User: The target is a ChrR-like cupin domain-containing protein from Alphaproteobacteria: MTTTLINRLAEGNRRQPTAAEAGWSAHPTFPGVEVKALVTGAATGGAFSTLMVRIAPGGAMLPHVHEGQVEQHFVVSGNGQANLAGQVVDYAPGALMVIPQATLHSLTAGQEGMVVMAVFSPAIN

The starting design is a 64-residue minibinder: GKYIHLVGDLGDNKYFVDIKREDGSLMIFYVEVDKETKEIISMTNAPPKIAEIVKRLVREYLSQ

Structure prediction before any mutation:
């Protein structure tokens, strides 16, 4: 799947292309993790932002918090686990999870890696 | 208070700030500055005291 569902919806509404046309870039904090900015805060007046996150096989997003955002994950492909405030949750395609504001969390990808769409409200970037 | 942190340049007048918490976990912030004035024009939303720390860290980074 080369284009996200977000881009398909945008085409139906004839709106301008978003940051979704940007390529993958290395996550500045977590090695083995790449990000793609699908929707930035500039496009939403700060209301939310959306990142696509790609974690290499066996890779991880180490424990962290977002002090000012609620975060939502939607697992697009691959498999792995989340640790959400000490609870281990299996991530598989179609899983949807809310990360409450200021909640400690981490992700680990399985042997096939994992792609997760992450929405932040308010925008992180 | 003292804290371990990292500030880095993302290009296009954008920066990231990682702040390590006492338990070893990270707080992560993104900051954009005006190209001409170097004033902070946006940053990741954060509680006021944390936002002040993030802004100070970026300003210190830019002054070097």
């Amino acid at each position: 799947m080369t284009t996200t569902l977000i881009n398909r919806l945008a085409e139906g509404n004839r709106r301008q292309p978003t940051a979704a046309e940007a390529g993958w870039s290395a996550h500045p904090t977590f090695p083995g993790v790449e990000v793609k900015a699908l929707v930035t805060g500039a496009a939403t007046g700060g209301a939310f932002s959306t990142l696509m996150v790609r974690i290499a096989p066996g890779g991880a997003m180490l424990p962290h918090v977002h002090e000012g955002q609620v975060e939502q994950h939607f697992v697009v492909s691959g498999n792995g686990q989340a640790n959400l405030a000490g609870q281990v949750v299996d991530y598989a395609p179609g899983a949807l999870m809310v990360i409450p504001q200021a909640t400690l969390h981490s992700l680990t990808a399985g042997q096939e890696g994992m792609v997760v769409m992450a929405v932040f409200s308010p925008a992180i970037n | 208070g003292k804290y371990i942190h990292l500030v880095g340049d993302l290009g296009d007048n954008k920066y990231f700030v990682d702040i390590k918490r006492e338990d070893g976990s990270l707080m992560i912030f993104y900051v954009e500055v005006d190209k001409e004035t170097k004033e902070i024009i946006s940053m990741t939303n954060a509680p006021p005291k944390i936002a002040e720390i993030v802004k100070r860290l970026v300003r210190e980074y830019l002054s070097q």

Where do they meet?

Expert: Mostly at target loops. The binder's third strand pairs with the backbone of target Pro63 and Val65, its first two strands face target Pro28 and Thr29, and a binder loop reaches target residues 67–69, Pro122 and Ile124. All structures and effects here are predictions, with no measurements behind them.

User: What does p.Phe16Tyr/p.Leu26Pro do to the binder?

Expert: Predicted binding is greatly reduced, with no reliable pose. Binder Phe16, in strand 2, normally rests on target Pro28, while Leu26 makes the strand 3 backbone pairing. Proline lacks an amide hydrogen and probably breaks that pairing, though this step cannot separate the substitutions.

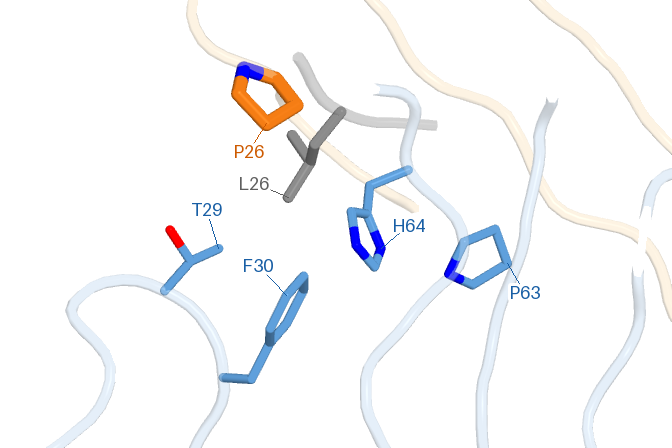
p.Leu26Pro near target Thr29, Phe30, Pro63 and His64, with the old side chain gray, the new one orange and target residues blue. The close-ups each come from a single predicted structure, whose polar contacts are dashed; the discussion ignores those that don't recur across predictions.

User: And p.Pro47Asp, in the loop?

Expert: It sharply reduces predicted binding, leaving the pose uncertain. Binder Pro47 lies against target Glu67, so aspartate may bring like charges together.

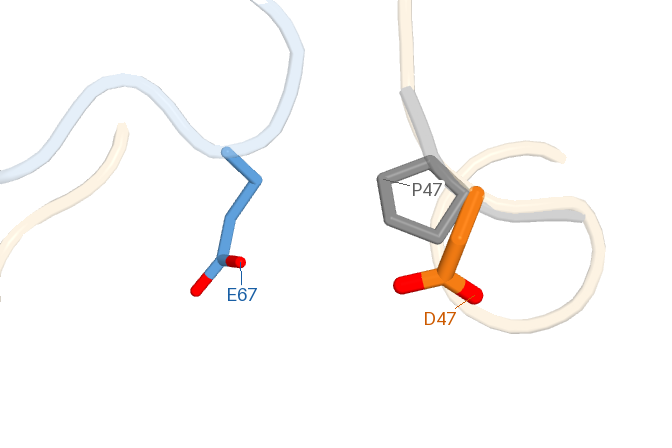
p.Pro47Asp overlaid on the parent pose, beside target Glu67.

User: What about p.Leu26Tyr?

Expert: Predicted binding is reduced. Tyrosine keeps the backbone pairing and adds contact with target Thr29 and Leu62. However, binder Ile28 loses target Thr29, and binder Asn45 its hydrogen bond to target Gln69, suggesting that the larger ring shifts the interface.

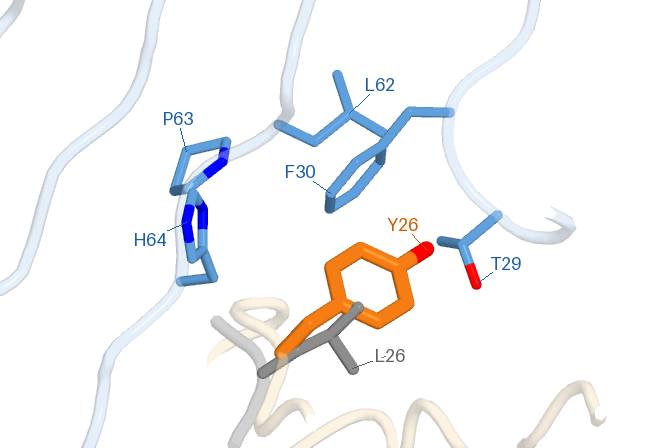
p.Leu26Tyr among target Thr29, Phe30, Leu62 and Pro63.

User: How does p.Ser25Trp/p.Pro47His fare?

Expert: Predicted binding is much reduced, and no dependable pose emerges. The original residues touch target Pro63 and Glu67, respectively; either bulkier replacement might fit poorly.

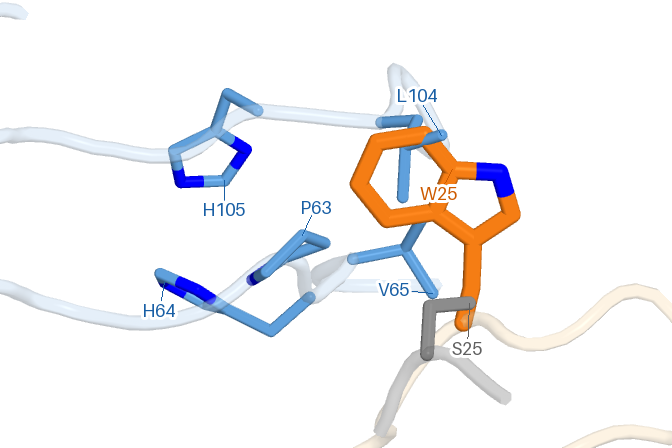
p.Ser25Trp overlaid on the parent pose, near target Pro63, Val65 and Leu104.

User: And p.Asp18Gly/p.Leu26Phe?

Expert: This pair strongly reduces predicted binding and leaves the placement unresolved. Glycine removes the strand 2 side chain that hydrogen-bonds to target Thr29, while phenylalanine adds bulk at the backbone pairing. Either could be responsible.

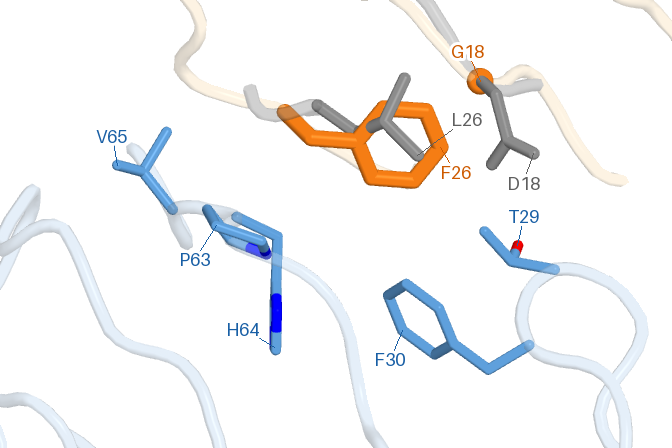
p.Asp18Gly/p.Leu26Phe overlaid on the parent pose, near target Thr29, Phe30 and Pro63.

User: What happens with p.Asn45Lys?

Expert: Predicted binding is reduced. In the binder loop, Asn45 hydrogen-bonds to target Gly68's backbone, bonds through its own backbone to target Gln69, and touches target Pro122. Without a trustworthy pose, lysine's contacts are unknown.

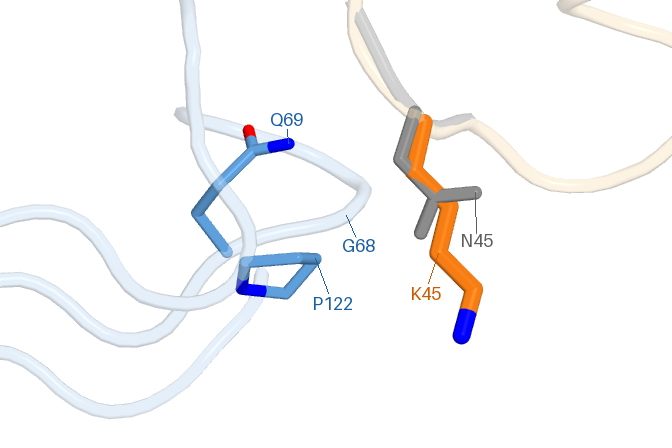
p.Asn45Lys beside target Gly68, Gln69 and Pro122.

User: And p.Phe16Trp?

Expert: It reduces predicted binding. Tryptophan still meets target Pro28, but binder Ile28 loses target Thr29 and binder Tyr30 loses target Ile124. The wider ring may displace the neighbouring strand.

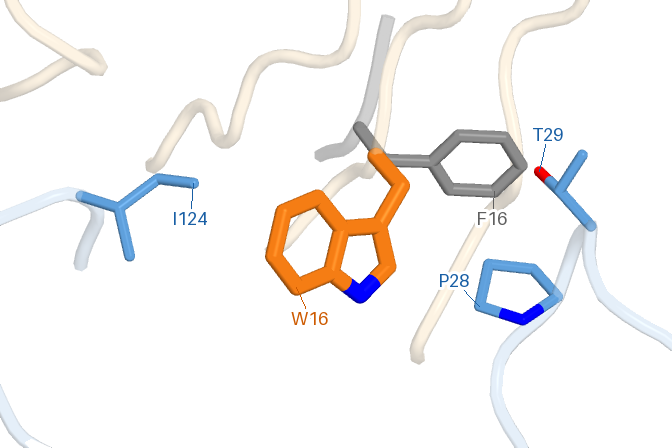
p.Phe16Trp with target Pro28, Thr29 and Ile124.

User: What about p.Ile28Tyr, in strand 3?

Expert: Predicted binding is heavily reduced, without a credible pose. Binder Ile28 nestles among target Thr29, Phe30 and His64, where a long aromatic side chain may lack room.

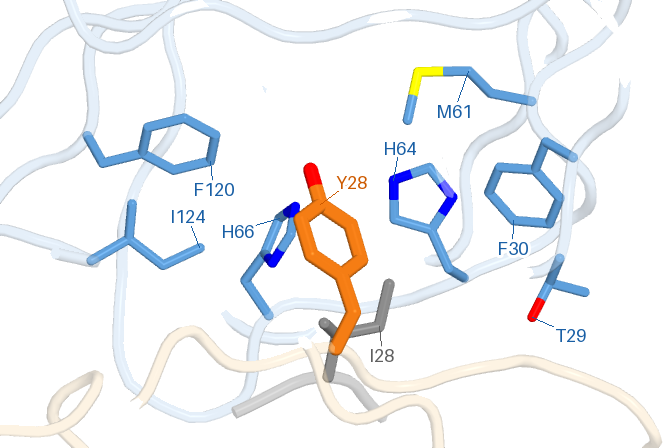
p.Ile28Tyr among target Thr29, Phe30, His64 and His66.

User: And p.Ser25Ile/p.Ile28Thr?

Expert: Predicted binding is greatly reduced, and the arrangement is uncertain. Threonine offers target Phe30 less nonpolar surface, and isoleucine could crowd target Pro63, but their separate effects are unknown.

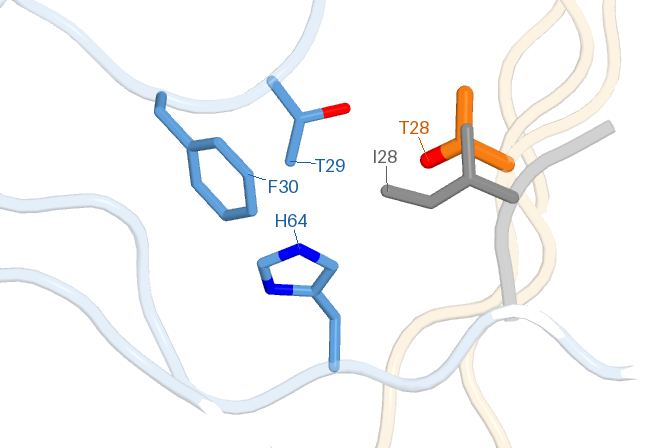
p.Ile28Thr facing target Thr29, Phe30 and His64.

User: How does p.Asn45Ala compare?

Expert: It sharply reduces predicted binding, with no reliable placement. Alanine cannot make asparagine's side-chain bond to target Gly68, and may be too short to cover target Pro122.

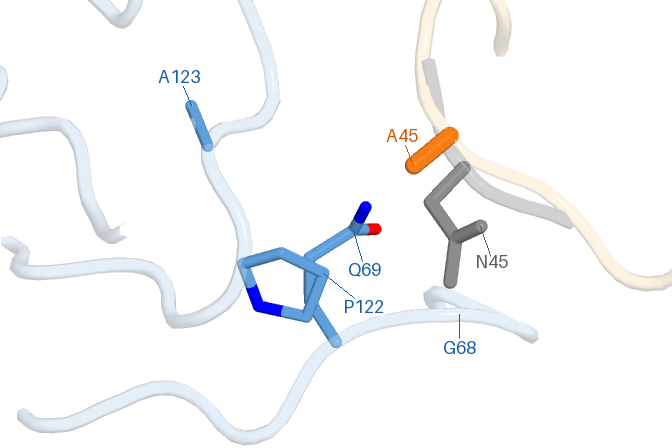
p.Asn45Ala near target Gly68, Gln69 and Pro122.

User: What about p.Ile28Leu?

Expert: Predicted binding is improved, so this variant replaces the start as the parent sequence. Leucine keeps the contacts with target Thr29, Phe30 and His64, and binder Leu26 now reaches Phe30 too. Moving the side-chain branch outward apparently gives a better fit at the same size.

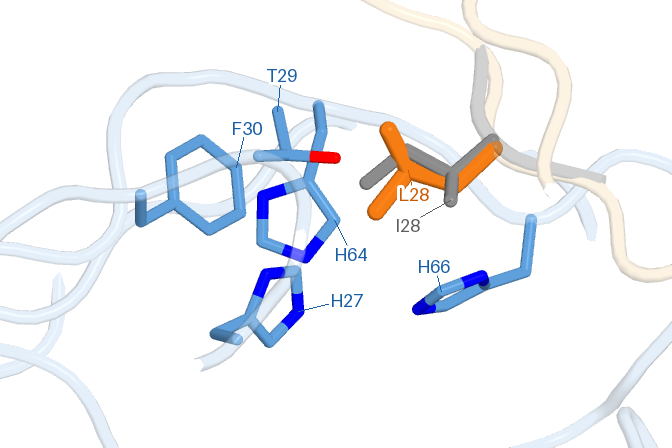
p.Ile28Leu among target Thr29, Phe30 and His64.

User: And p.Tyr30Thr, further along that strand?

Expert: Predicted binding is strongly reduced. Tyrosine lies against target Ile124 and Asn125, whereas threonine only grazes Ile124. Binder Thr44 also stops packing against Ile124, and binder Asn45 loses its bond to target Gln69, so the ring may help seat the loop.

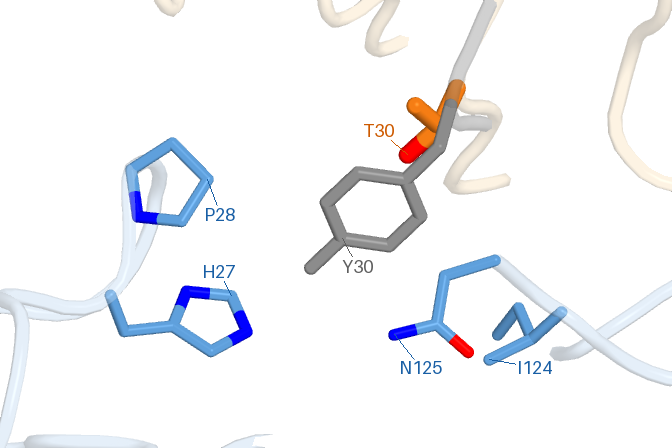
p.Tyr30Thr near target Ile124 and Asn125.

User: What does p.Asn45Lys do on this parent sequence?

Expert: Here it improves predicted binding and is carried forward. Lysine gives up the bond to target Gly68 but retains the backbone bond to target Gln69 and contact with target Pro122. These contacts do not explain the gain. The same substitution was unfavourable with binder Ile28, so its effect depends on the background.

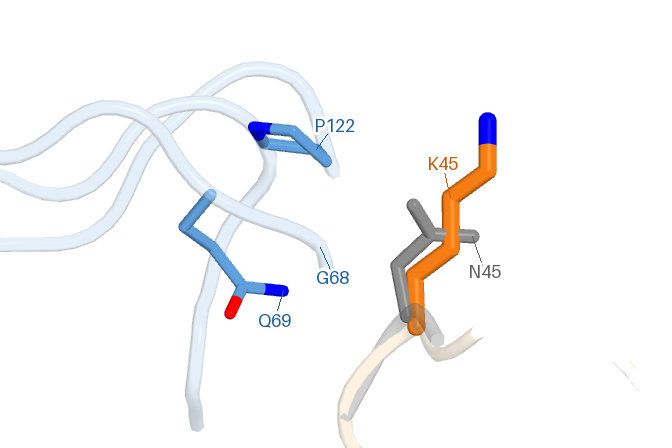
p.Asn45Lys with target Gly68, Gln69 and Pro122.

User: And p.Phe16Met?

Expert: Predicted binding is much reduced. Methionine touches target His27 and Pro28, as phenylalanine does in the parent sequence, yet binder Lys45 loses target Pro122 and binder Pro47 loses target Glu67. A rigid ring may orient the binder better than a flexible chain.

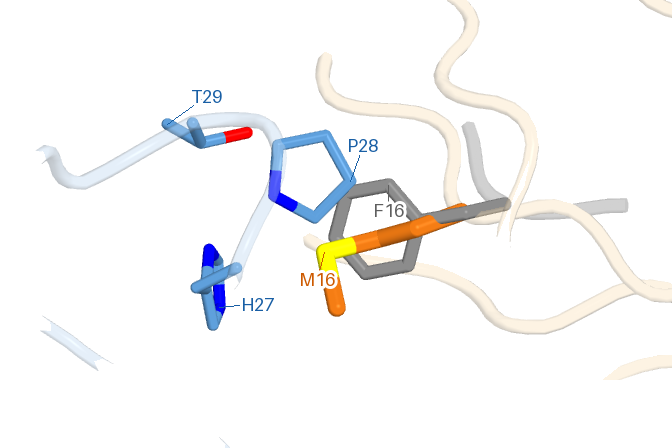
p.Phe16Met beside target His27, Pro28 and Thr29.

User: What about p.Leu6Lys/p.Gly8Thr, in strand 1?

Expert: This step improves predicted binding, and both substitutions join the parent sequence. Binder Leu6 only brushes target Pro28, and Gly8 has no consistent contact. Now Lys6 hydrogen-bonds to that proline's backbone and Thr8 rests against it. Threonine also suits strands better than glycine, but neither substitution can be credited alone.

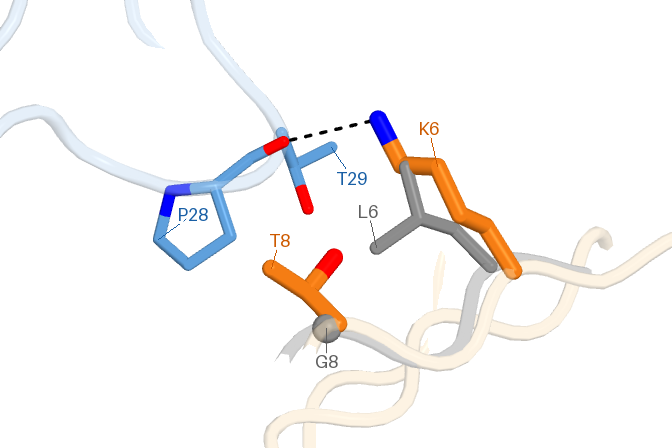
p.Leu6Lys/p.Gly8Thr near target Pro28 and Thr29.

User: And p.Ser25Thr/p.Leu26Ser?

Expert: Predicted binding is reduced. Binder position 25 trades target Pro63 for His64, Val65 and Leu104, while Ser26 keeps the backbone pairing but loses target Phe30. Binder Lys6 also loses its hydrogen bond. These losses seem to outweigh the gains, including a salt bridge between binder Arg21 and target Glu67.

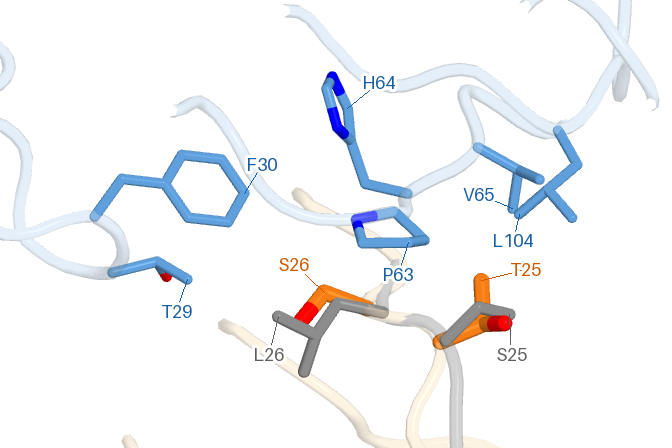
p.Ser25Thr/p.Leu26Ser among target Phe30, Pro63, His64, Val65 and Leu104.

User: How does p.Asp18Lys/p.Lys45Arg fare?

Expert: It greatly reduces predicted binding. Binder Lys18 touches target Thr29 without aspartate's hydrogen bond, and the bond from binder Lys6 to target Pro28 disappears. Arg45 preserves lysine's contacts, which points toward position 18 without isolating it.

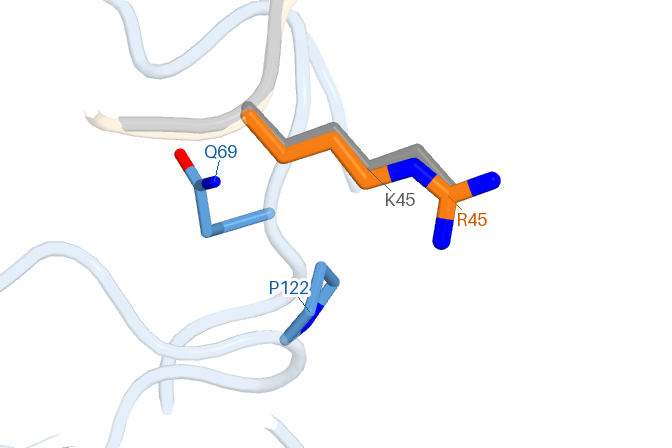
p.Lys45Arg beside target Gln69 and Pro122.

User: Which design is best overall?

Expert: The one carrying p.Leu6Lys/p.Gly8Thr/p.Ile28Leu/p.Asn45Lys. Its predicted binding is greatly improved over the start, and its interface is modelled with confidence.

Its sequence is: GKYIHKVTDLGDNKYFVDIKREDGSLMLFYVEVDKETKEIISMTKAPPKIAEIVKRLVREYLSQ

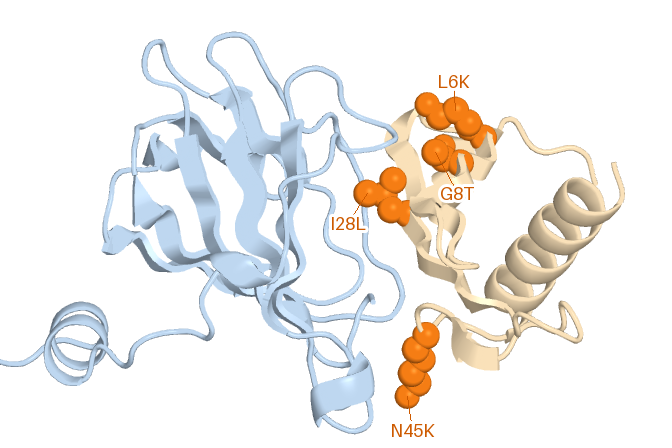
The whole final complex, with the target pale blue, the binder pale orange and side chains that differ from the start as orange spheres.

User: What does this target want from a binder?

Expert: The predictions favor a strand paired with the backbone of target Pro63 and Val65, with medium-sized nonpolar side chains, binder Leu26 and Leu28, against target Phe30. They prefer aromatic rings nearby: binder Phe16 on target His27 and Pro28, and binder Tyr30 on target Ile124 and Asn125.

Around this core, they favor binder Asp18 hydrogen-bonding to target Thr29, and the Lys6 and Thr8 pair at target Pro28. In the binder loop, Thr44 bonds to target Ile124's backbone, Pro47 rests on target Glu67, and Lys45 suits target Pro122 once Leu28 is present.

They argue against tyrosine at binder positions 26 or 28, tryptophan or methionine at 16, threonine at 30, alanine at 45 and aspartate at 47. Proline in the paired strand and replacing Asp18 also look risky, although those appear only alongside other substitutions.